Q: The target is a DUF4157 domain-containing protein from a Chitinophagaceae bacterium: MKVRIKEKSIFAKLAAYNLKAQKMALVIGKTIHLHNATREEFLSNKKWVRHEITHVKQYQQKGFIRFILSYLMETFNMSYEFNRYELEAIKNERILDDVEFVD

The starting nanobody, numbered sequentially, is: QVQLVESGGGLVQAGGSLRLSCAASGFTVNDIHTWWYRQAPGKEREWVAAIIAGRNVTWYADSVKGRFTISRDNAKNTVYLQMNSLKPEDTAVYYCNVEKPKPGGVGDDYWGQGTQVTVSA

A: All structures and binding changes here are computational predictions, unconfirmed by measurement.

Q: In the first step, does changing the binder's A to V at position 53 and P to D at 103 improve binding, or is it a liability?

A: It's a predicted liability. These substitutions enlarge a CDR2 side chain and add charge to CDR3. Neither this variant nor the start docks convincingly, so contacts offer no explanation. The start remains the reference, the best design so far.

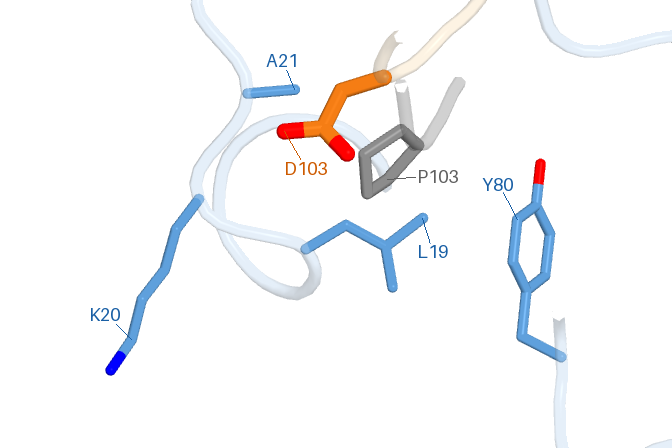
P to D at 103 (old side chain gray, new orange), with target L19, K20, A21 and Y80 in blue. Here and below, any dashes link polar atoms that lie close in one sampled model; the text counts only contacts that most of the models share.

Q: Are E to F at position 99 and V to P at 106 likely to make the binder stickier?

A: No, it is predicted to be less sticky. CDR3 trades an acid for an aromatic ring and gains a rigid proline, but no reliable pose emerges to show which matters. Both are dropped.

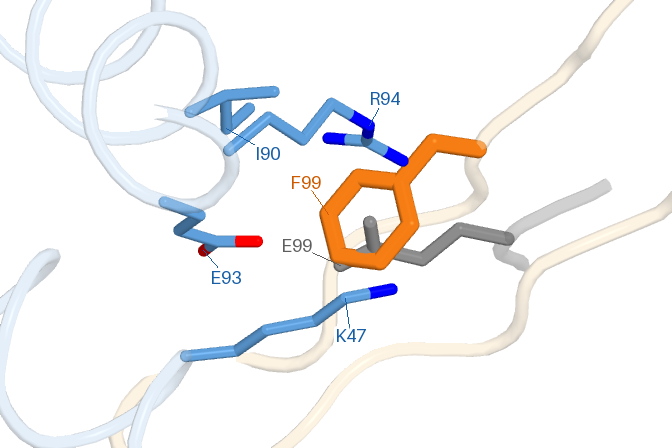
E to F at 99, with target K47, I90, E93 and R94.

Q: Is D to T at position 109 likely to hurt the interaction?

A: No, the predicted interaction stays about the same. Removing this CDR3 charge leaves the binder's placement uncertain, and the reference stands.

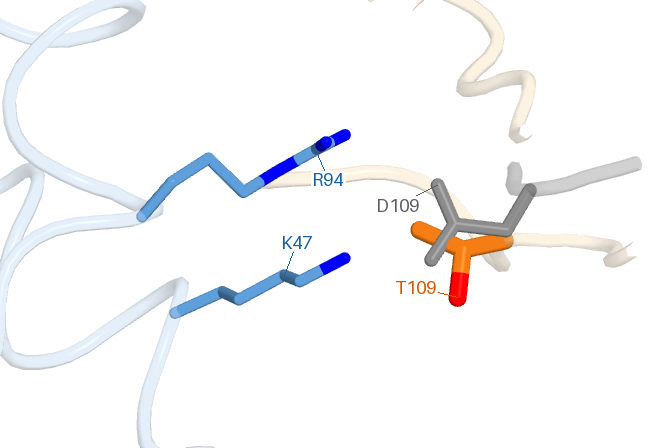
D to T at 109, with target K47 and R94.

Q: How do R to K at position 55 and G to S at 104 affect the bound state?

A: The modelled bound state is destabilised. CDR2 keeps its positive charge while CDR3 loses a flexible glycine. With no dependable structure, the cause is unclear, and neither is kept.

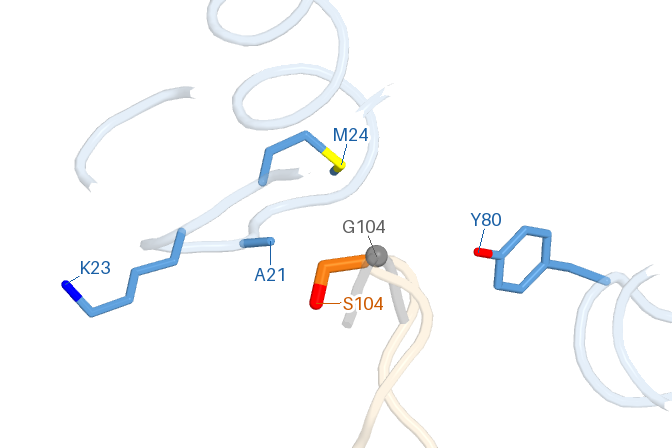
G to S at 104, with target A21, K23, M24 and Y80.

Q: Should I expect V to S at position 57 and V to L at 106 to leave binding intact, or change it?

A: Expect a change for the worse. A CDR2 valine becomes polar and a CDR3 valine grows, but again there are no trustworthy contacts to interpret. The start is still the reference.

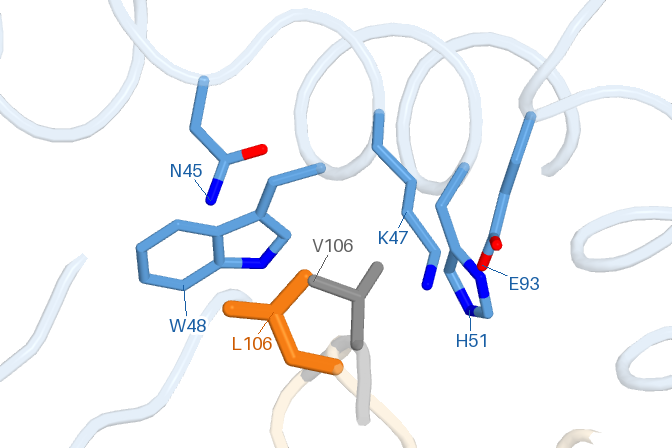
V to L at 106, with target N45, K47, W48, H51 and E93.

Q: Do W to V at position 35 and G to W at 104 improve binding, or are they a liability?

A: They are a liability in the prediction. CDR1 loses a large ring and CDR3 gains one, without settling the pose or revealing why. Both are discarded.

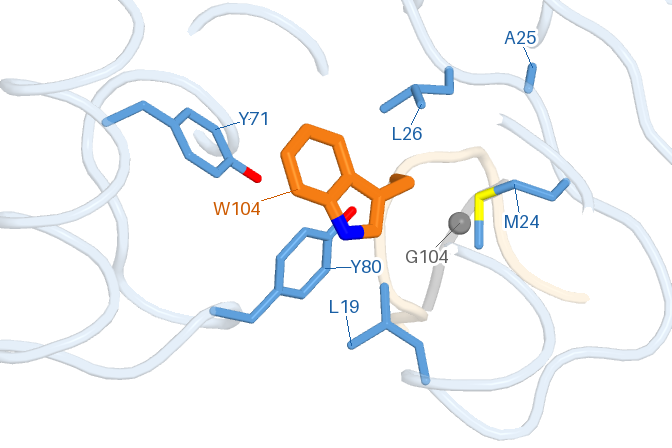
G to W at 104, with target L19, M24, A25, L26, Y71 and Y80.

Q: Are D to P at position 108 and D to E at 109 likely to make the binder stickier?

A: Yes, it is predicted to be stickier. A credible pose now appears, in which the binder's E109 lies against target K47 and forms a salt bridge with it. The binder's P108 makes no consistent contact. Glutamate reaches further than aspartate, and proline may stiffen CDR3, but their contributions cannot be separated. Both enter the new reference.

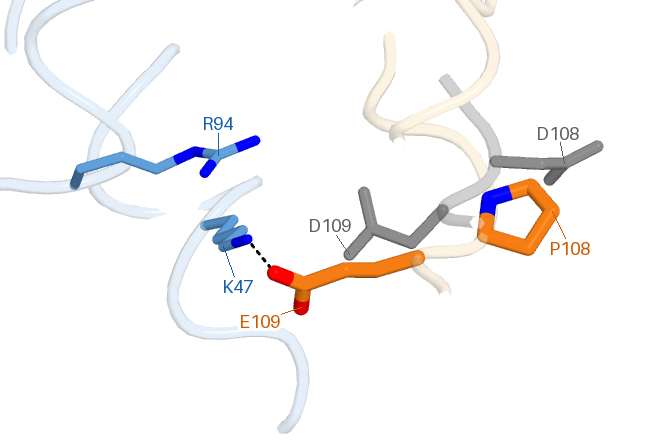
D to P at 108 and D to E at 109, with target K47 and R94.

Q: Is G to W at position 105 likely to hurt the interaction?

A: No, it is predicted to help. The glycine only grazed target W48, whereas the tryptophan packs against both W48 and K23. Its broad ring probably suits the aromatic surface of one and the hydrocarbon stem of the other. The binder's W35 also gains contact with target K91, and its V106 backbone hydrogen-bonds to target N45. The reference takes on W105.

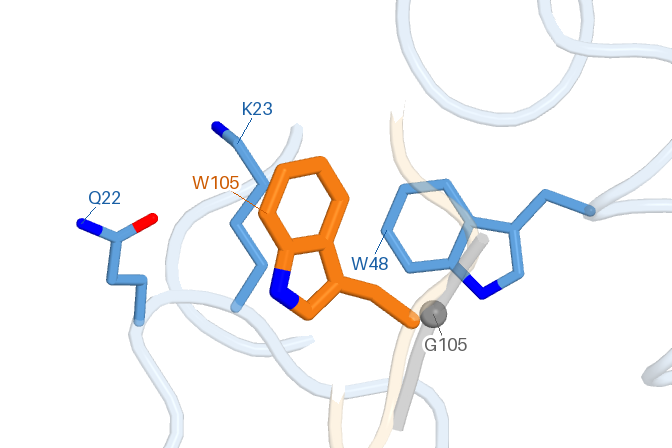
G to W at 105, with target Q22, K23 and W48.

Q: What does V to L at position 106, on its own, do to the bound state?

A: It destabilises the computed bound state. Besides its backbone hydrogen bond, the valine nestles among target K47, W48, H51 and E93. With leucine the pose becomes uncertain, which suggests that this site has little room for a longer side chain. Valine stays.

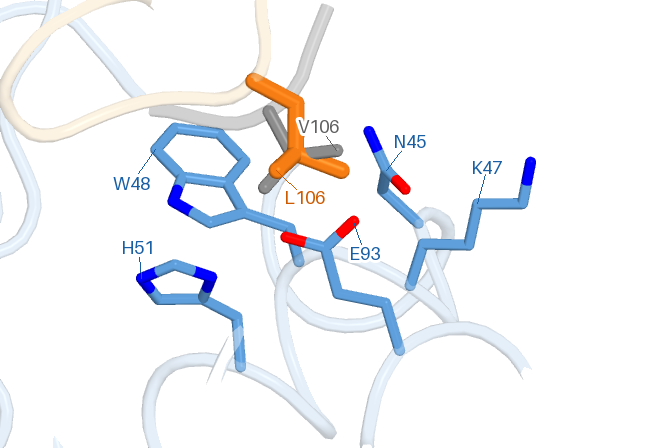
V to L at 106, with target N45, K47, W48, H51 and E93.

Q: Should I expect H to L at position 33 and W to Y at 59 to leave binding intact, or change it?

A: Expect a large change for the worse. The binder's H33 rests on target I90, and its W59 covers L87, I90 and K91 on the same helix. The variant has no reliable pose. Tyrosine may cover this greasy patch less well, or leucine may fit poorly where a flat ring sat. Neither is adopted.

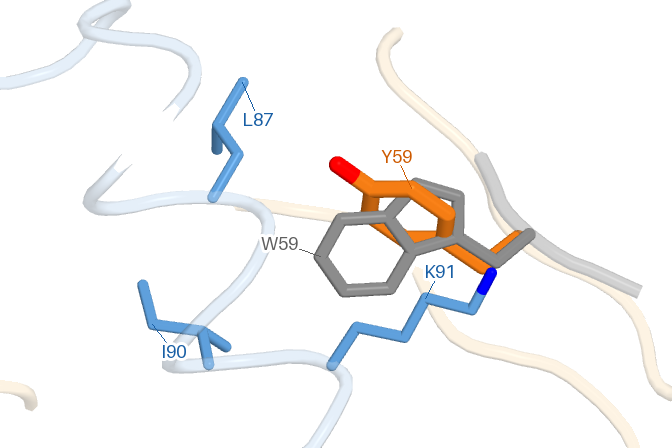
W to Y at 59, with target L87, I90 and K91.

Q: Do W to Y at position 35 and I to V at 52 improve binding, or are they a liability?

A: They are a major predicted liability. In the reference, the binder's W35 leans on target K91 and R94, while its I52 just brushes L87 and I90. With both made smaller, the binder no longer docks convincingly. Lost packing surface is a plausible cause, though neither substitution is isolated. The reference is unchanged.

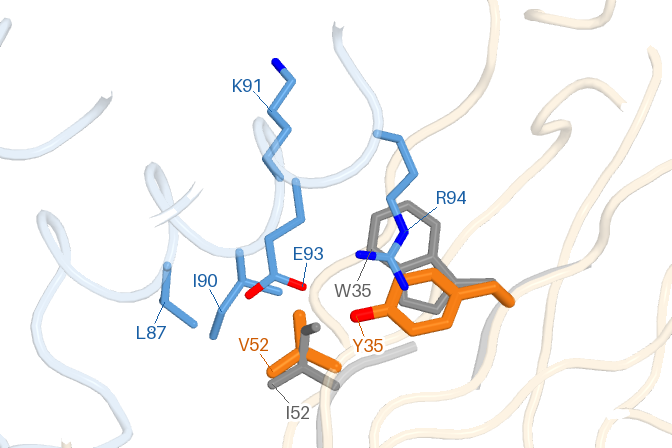
W to Y at 35 and I to V at 52, with target L87, I90, K91, E93 and R94.

Q: Is V to T at position 106 likely to make the binder stickier?

A: No, the prediction is less sticky, and the pose becomes doubtful. Threonine has nearly valine's shape but puts a hydroxyl in place of a methyl group, within the site lined by target K47, W48, H51 and E93. Taken with leucine, this suggests a need for something both compact and nonpolar. Valine is retained.

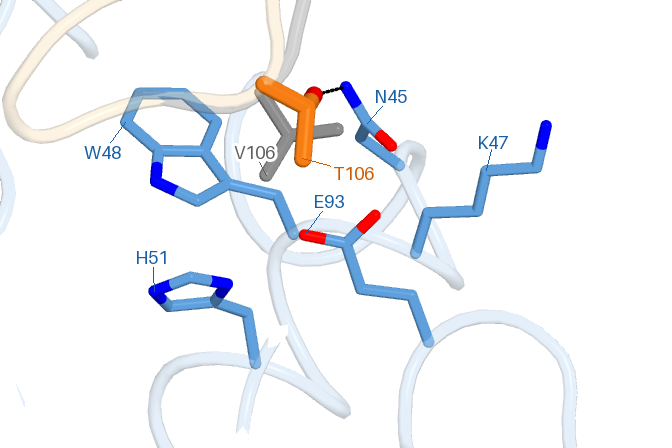
V to T at 106, with target N45, K47, W48, H51 and E93.

Q: Is E to N at position 99 likely to hurt the interaction?

A: No, it is predicted to help greatly. The glutamate formed salt bridges with target K47 and R94, but also sat close to the negative E93. Asparagine packs against K47 and hydrogen-bonds to E93, so relieving the repulsion apparently outweighs losing the bridges.

Nearby, the binder's W35 leaves target K91 and gains K47, I90 and E93. The binder's W47 also loses K91, and its Y37 gives up a hydrogen bond to the side chain of target R94. N99 joins the reference.

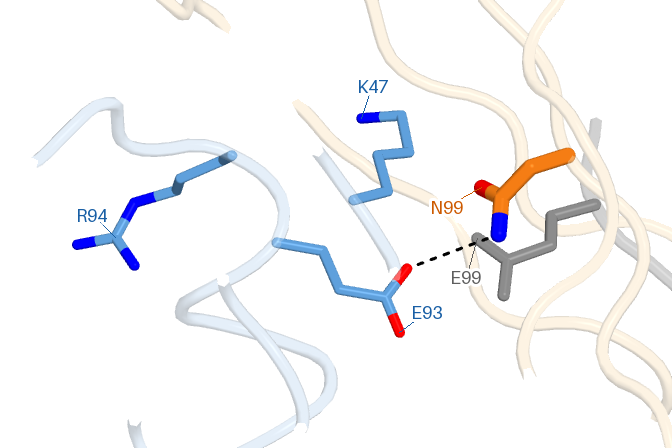
E to N at 99, with target K47, E93 and R94.

Q: How would you characterise the impact of P to M at position 103 on the bound state?

A: The predicted bound state is strongly destabilised. Proline sits against target A21, whereas methionine reaches L19 and Y80 instead. The binder's W105 picks up target Q22, and its Y37 and N97 gain hydrogen bonds to R94. However, Y37 loses its bond to that arginine's backbone, and the binder's W35 loses target K47 and E93. Proline may hold the loop in a shape that seats the rest of the interface, and it stays.

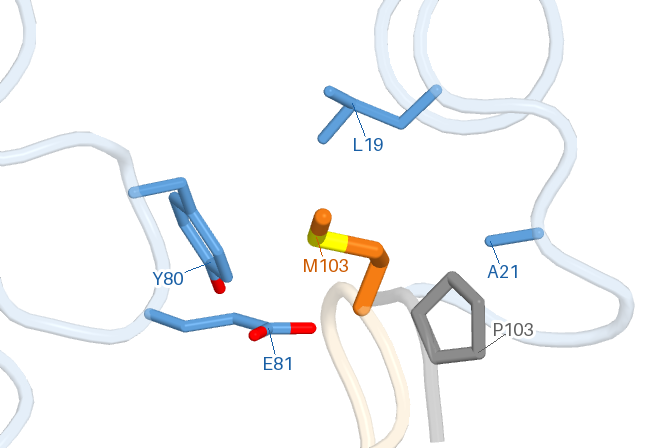
P to M at 103, with target L19, A21, Y80 and E81.

Q: Should I expect W to V at position 105 to leave binding intact, or change it?

A: Expect it to become much worse. The tryptophan spans target K23 and W48, while valine yields no dependable pose. Since glycine also fared worse here, a large surface seems to matter more than simply being nonpolar. W105 remains.

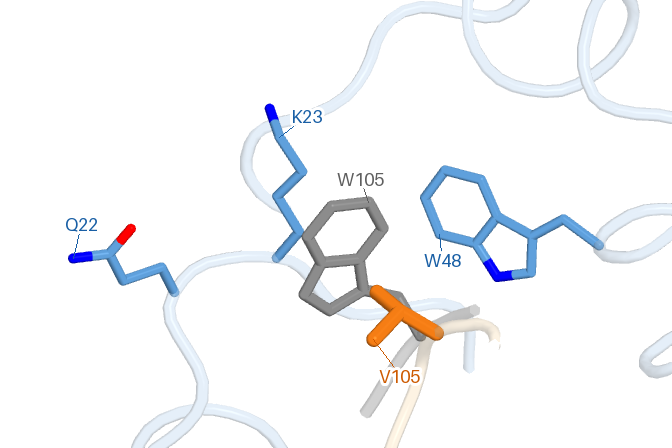
W to V at 105, with target Q22, K23 and W48.

Q: Does G to R at position 104 improve binding, or is it a liability?

A: It's a serious predicted liability. The glycine makes a backbone-to-backbone hydrogen bond with A25 in a target strand, and with arginine the docking becomes uncertain. So close an approach probably favors having no side chain, which would also fit the earlier variants carrying serine or tryptophan. Glycine is kept.

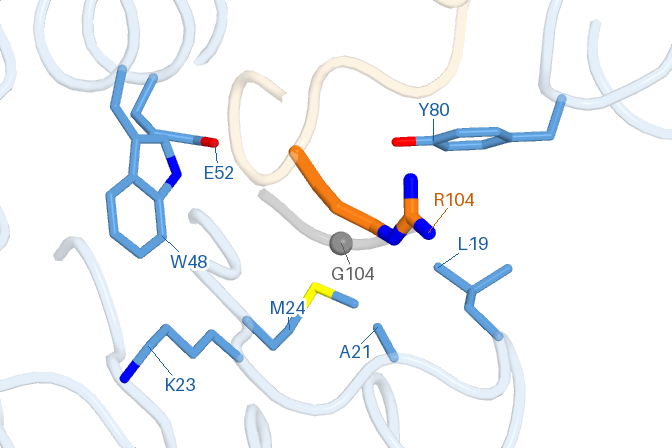
G to R at 104, with target L19, A21, K23, M24, W48, E52 and Y80.

Q: Is R to K at position 55, together with G to R at 104, likely to make the binder stickier?

A: No, it is predicted to be far less sticky. The binder's R55 packs against target E81 and F82, forming a salt bridge with E81 and a hydrogen bond to its backbone. Lysine keeps only the F82 contact.

The binder's R104 preserves the A25 backbone bond, packs against target M24, A25, H55 and Y80, and makes polar contacts including salt bridges with target E52 and E86. But the pose shifts. The binder's Y37, N97 and N99 gain hydrogen bonds to target R94, while Y37 loses its bond to that residue's backbone and W35 loses target K47 and E93. Accommodating arginine may cost more than its contacts repay, and neither substitution is carried forward.

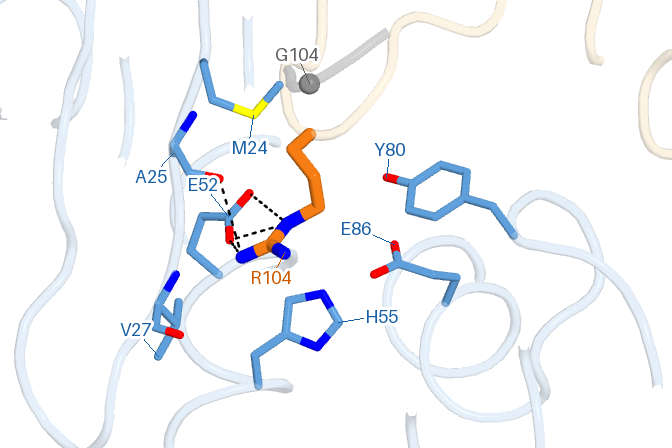
G to R at 104, with target M24, A25, V27, E52, H55, Y80 and E86.

Q: Are G to R at position 104 and E to Y at 109 likely to hurt the interaction?

A: Yes, the predicted harm is large, and no convincing pose remains. Tyrosine cannot reproduce the glutamate's salt bridge with target K47, but R104 was already very damaging alone, so the tyrosine's share is unknown. The reference holds.

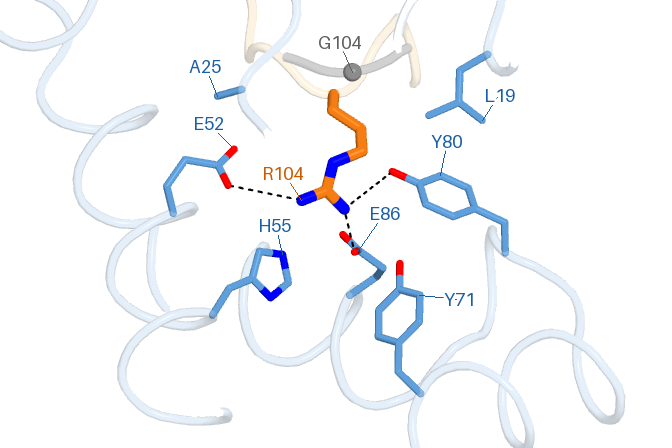
G to R at 104, with target L19, A25, E52, H55, Y71, Y80 and E86.

Q: How do W to I at position 59 and N to E at 99 affect the bound state?

A: The modelled bound state is greatly destabilised, with no reliable pose. Isoleucine removes the ring that covered target L87, I90 and K91. Glutamate replaces the hydrogen-bonding partner of target E93 with a like charge. That reversal undoes an earlier large gain, so the isoleucine's own effect is unclear. Both are dropped.

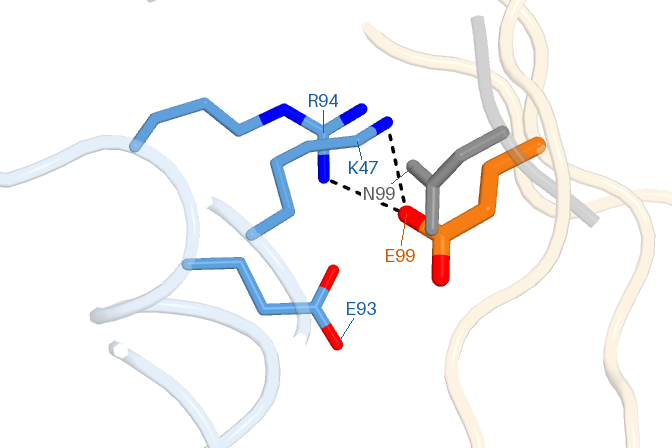
N to E at 99, with target K47, E93 and R94.

Q: Which design is best overall?

A: The reference from step 13, which carries E to N at 99, G to W at 105, D to P at 108 and D to E at 109. It has a confidently modelled interface and is predicted to bind far better than the start: QVQLVESGGGLVQAGGSLRLSCAASGFTVNDIHTWWYRQAPGKEREWVAAIIAGRNVTWYADSVKGRFTISRDNAKNTVYLQMNSLKPEDTAVYYCNVNKPKPGWVGPEYWGQGTQVTVSA

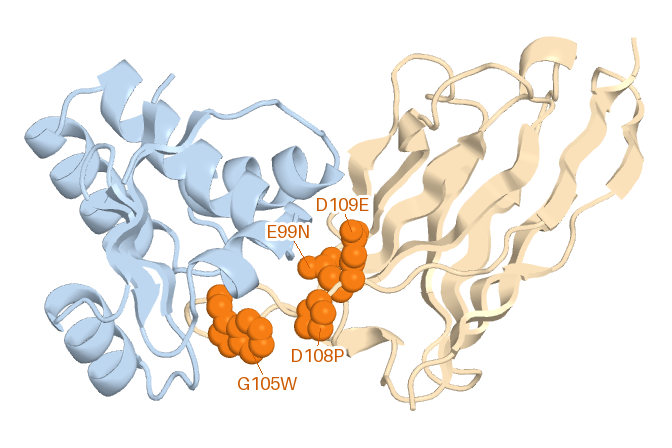
The whole final complex, with the target pale blue, the binder pale orange and the side chains that differ from the start as orange spheres.

Q: What does this target want from a binder?

A: The predictions favor a closely fitted CDR3. That means proline at 103 against target A21, glycine at 104 along the strand at A25, a large aromatic at 105 over K23 and W48, and compact, nonpolar valine at 106 beside W48 and H51. Position 99 does best with neutral asparagine, which can hydrogen-bond to target E93. Glutamate at 109 pairs with target K47, though its benefit was seen only together with proline at 108.

Outside CDR3, the favored design lays the binder's H33, W35, Y37, W47 and W59 along the target helix bearing L87, I90, K91 and R94, and pairs its R55 with target E81. Support for these individual residues is weaker, since none was changed alone.

The predictions argue against an acid facing target E93, added bulk at 104, a longer or polar residue at 106, a flexible replacement for proline at 103, and shrinking the tryptophans. They also discourage accepting new contacts at the expense of the overall fit.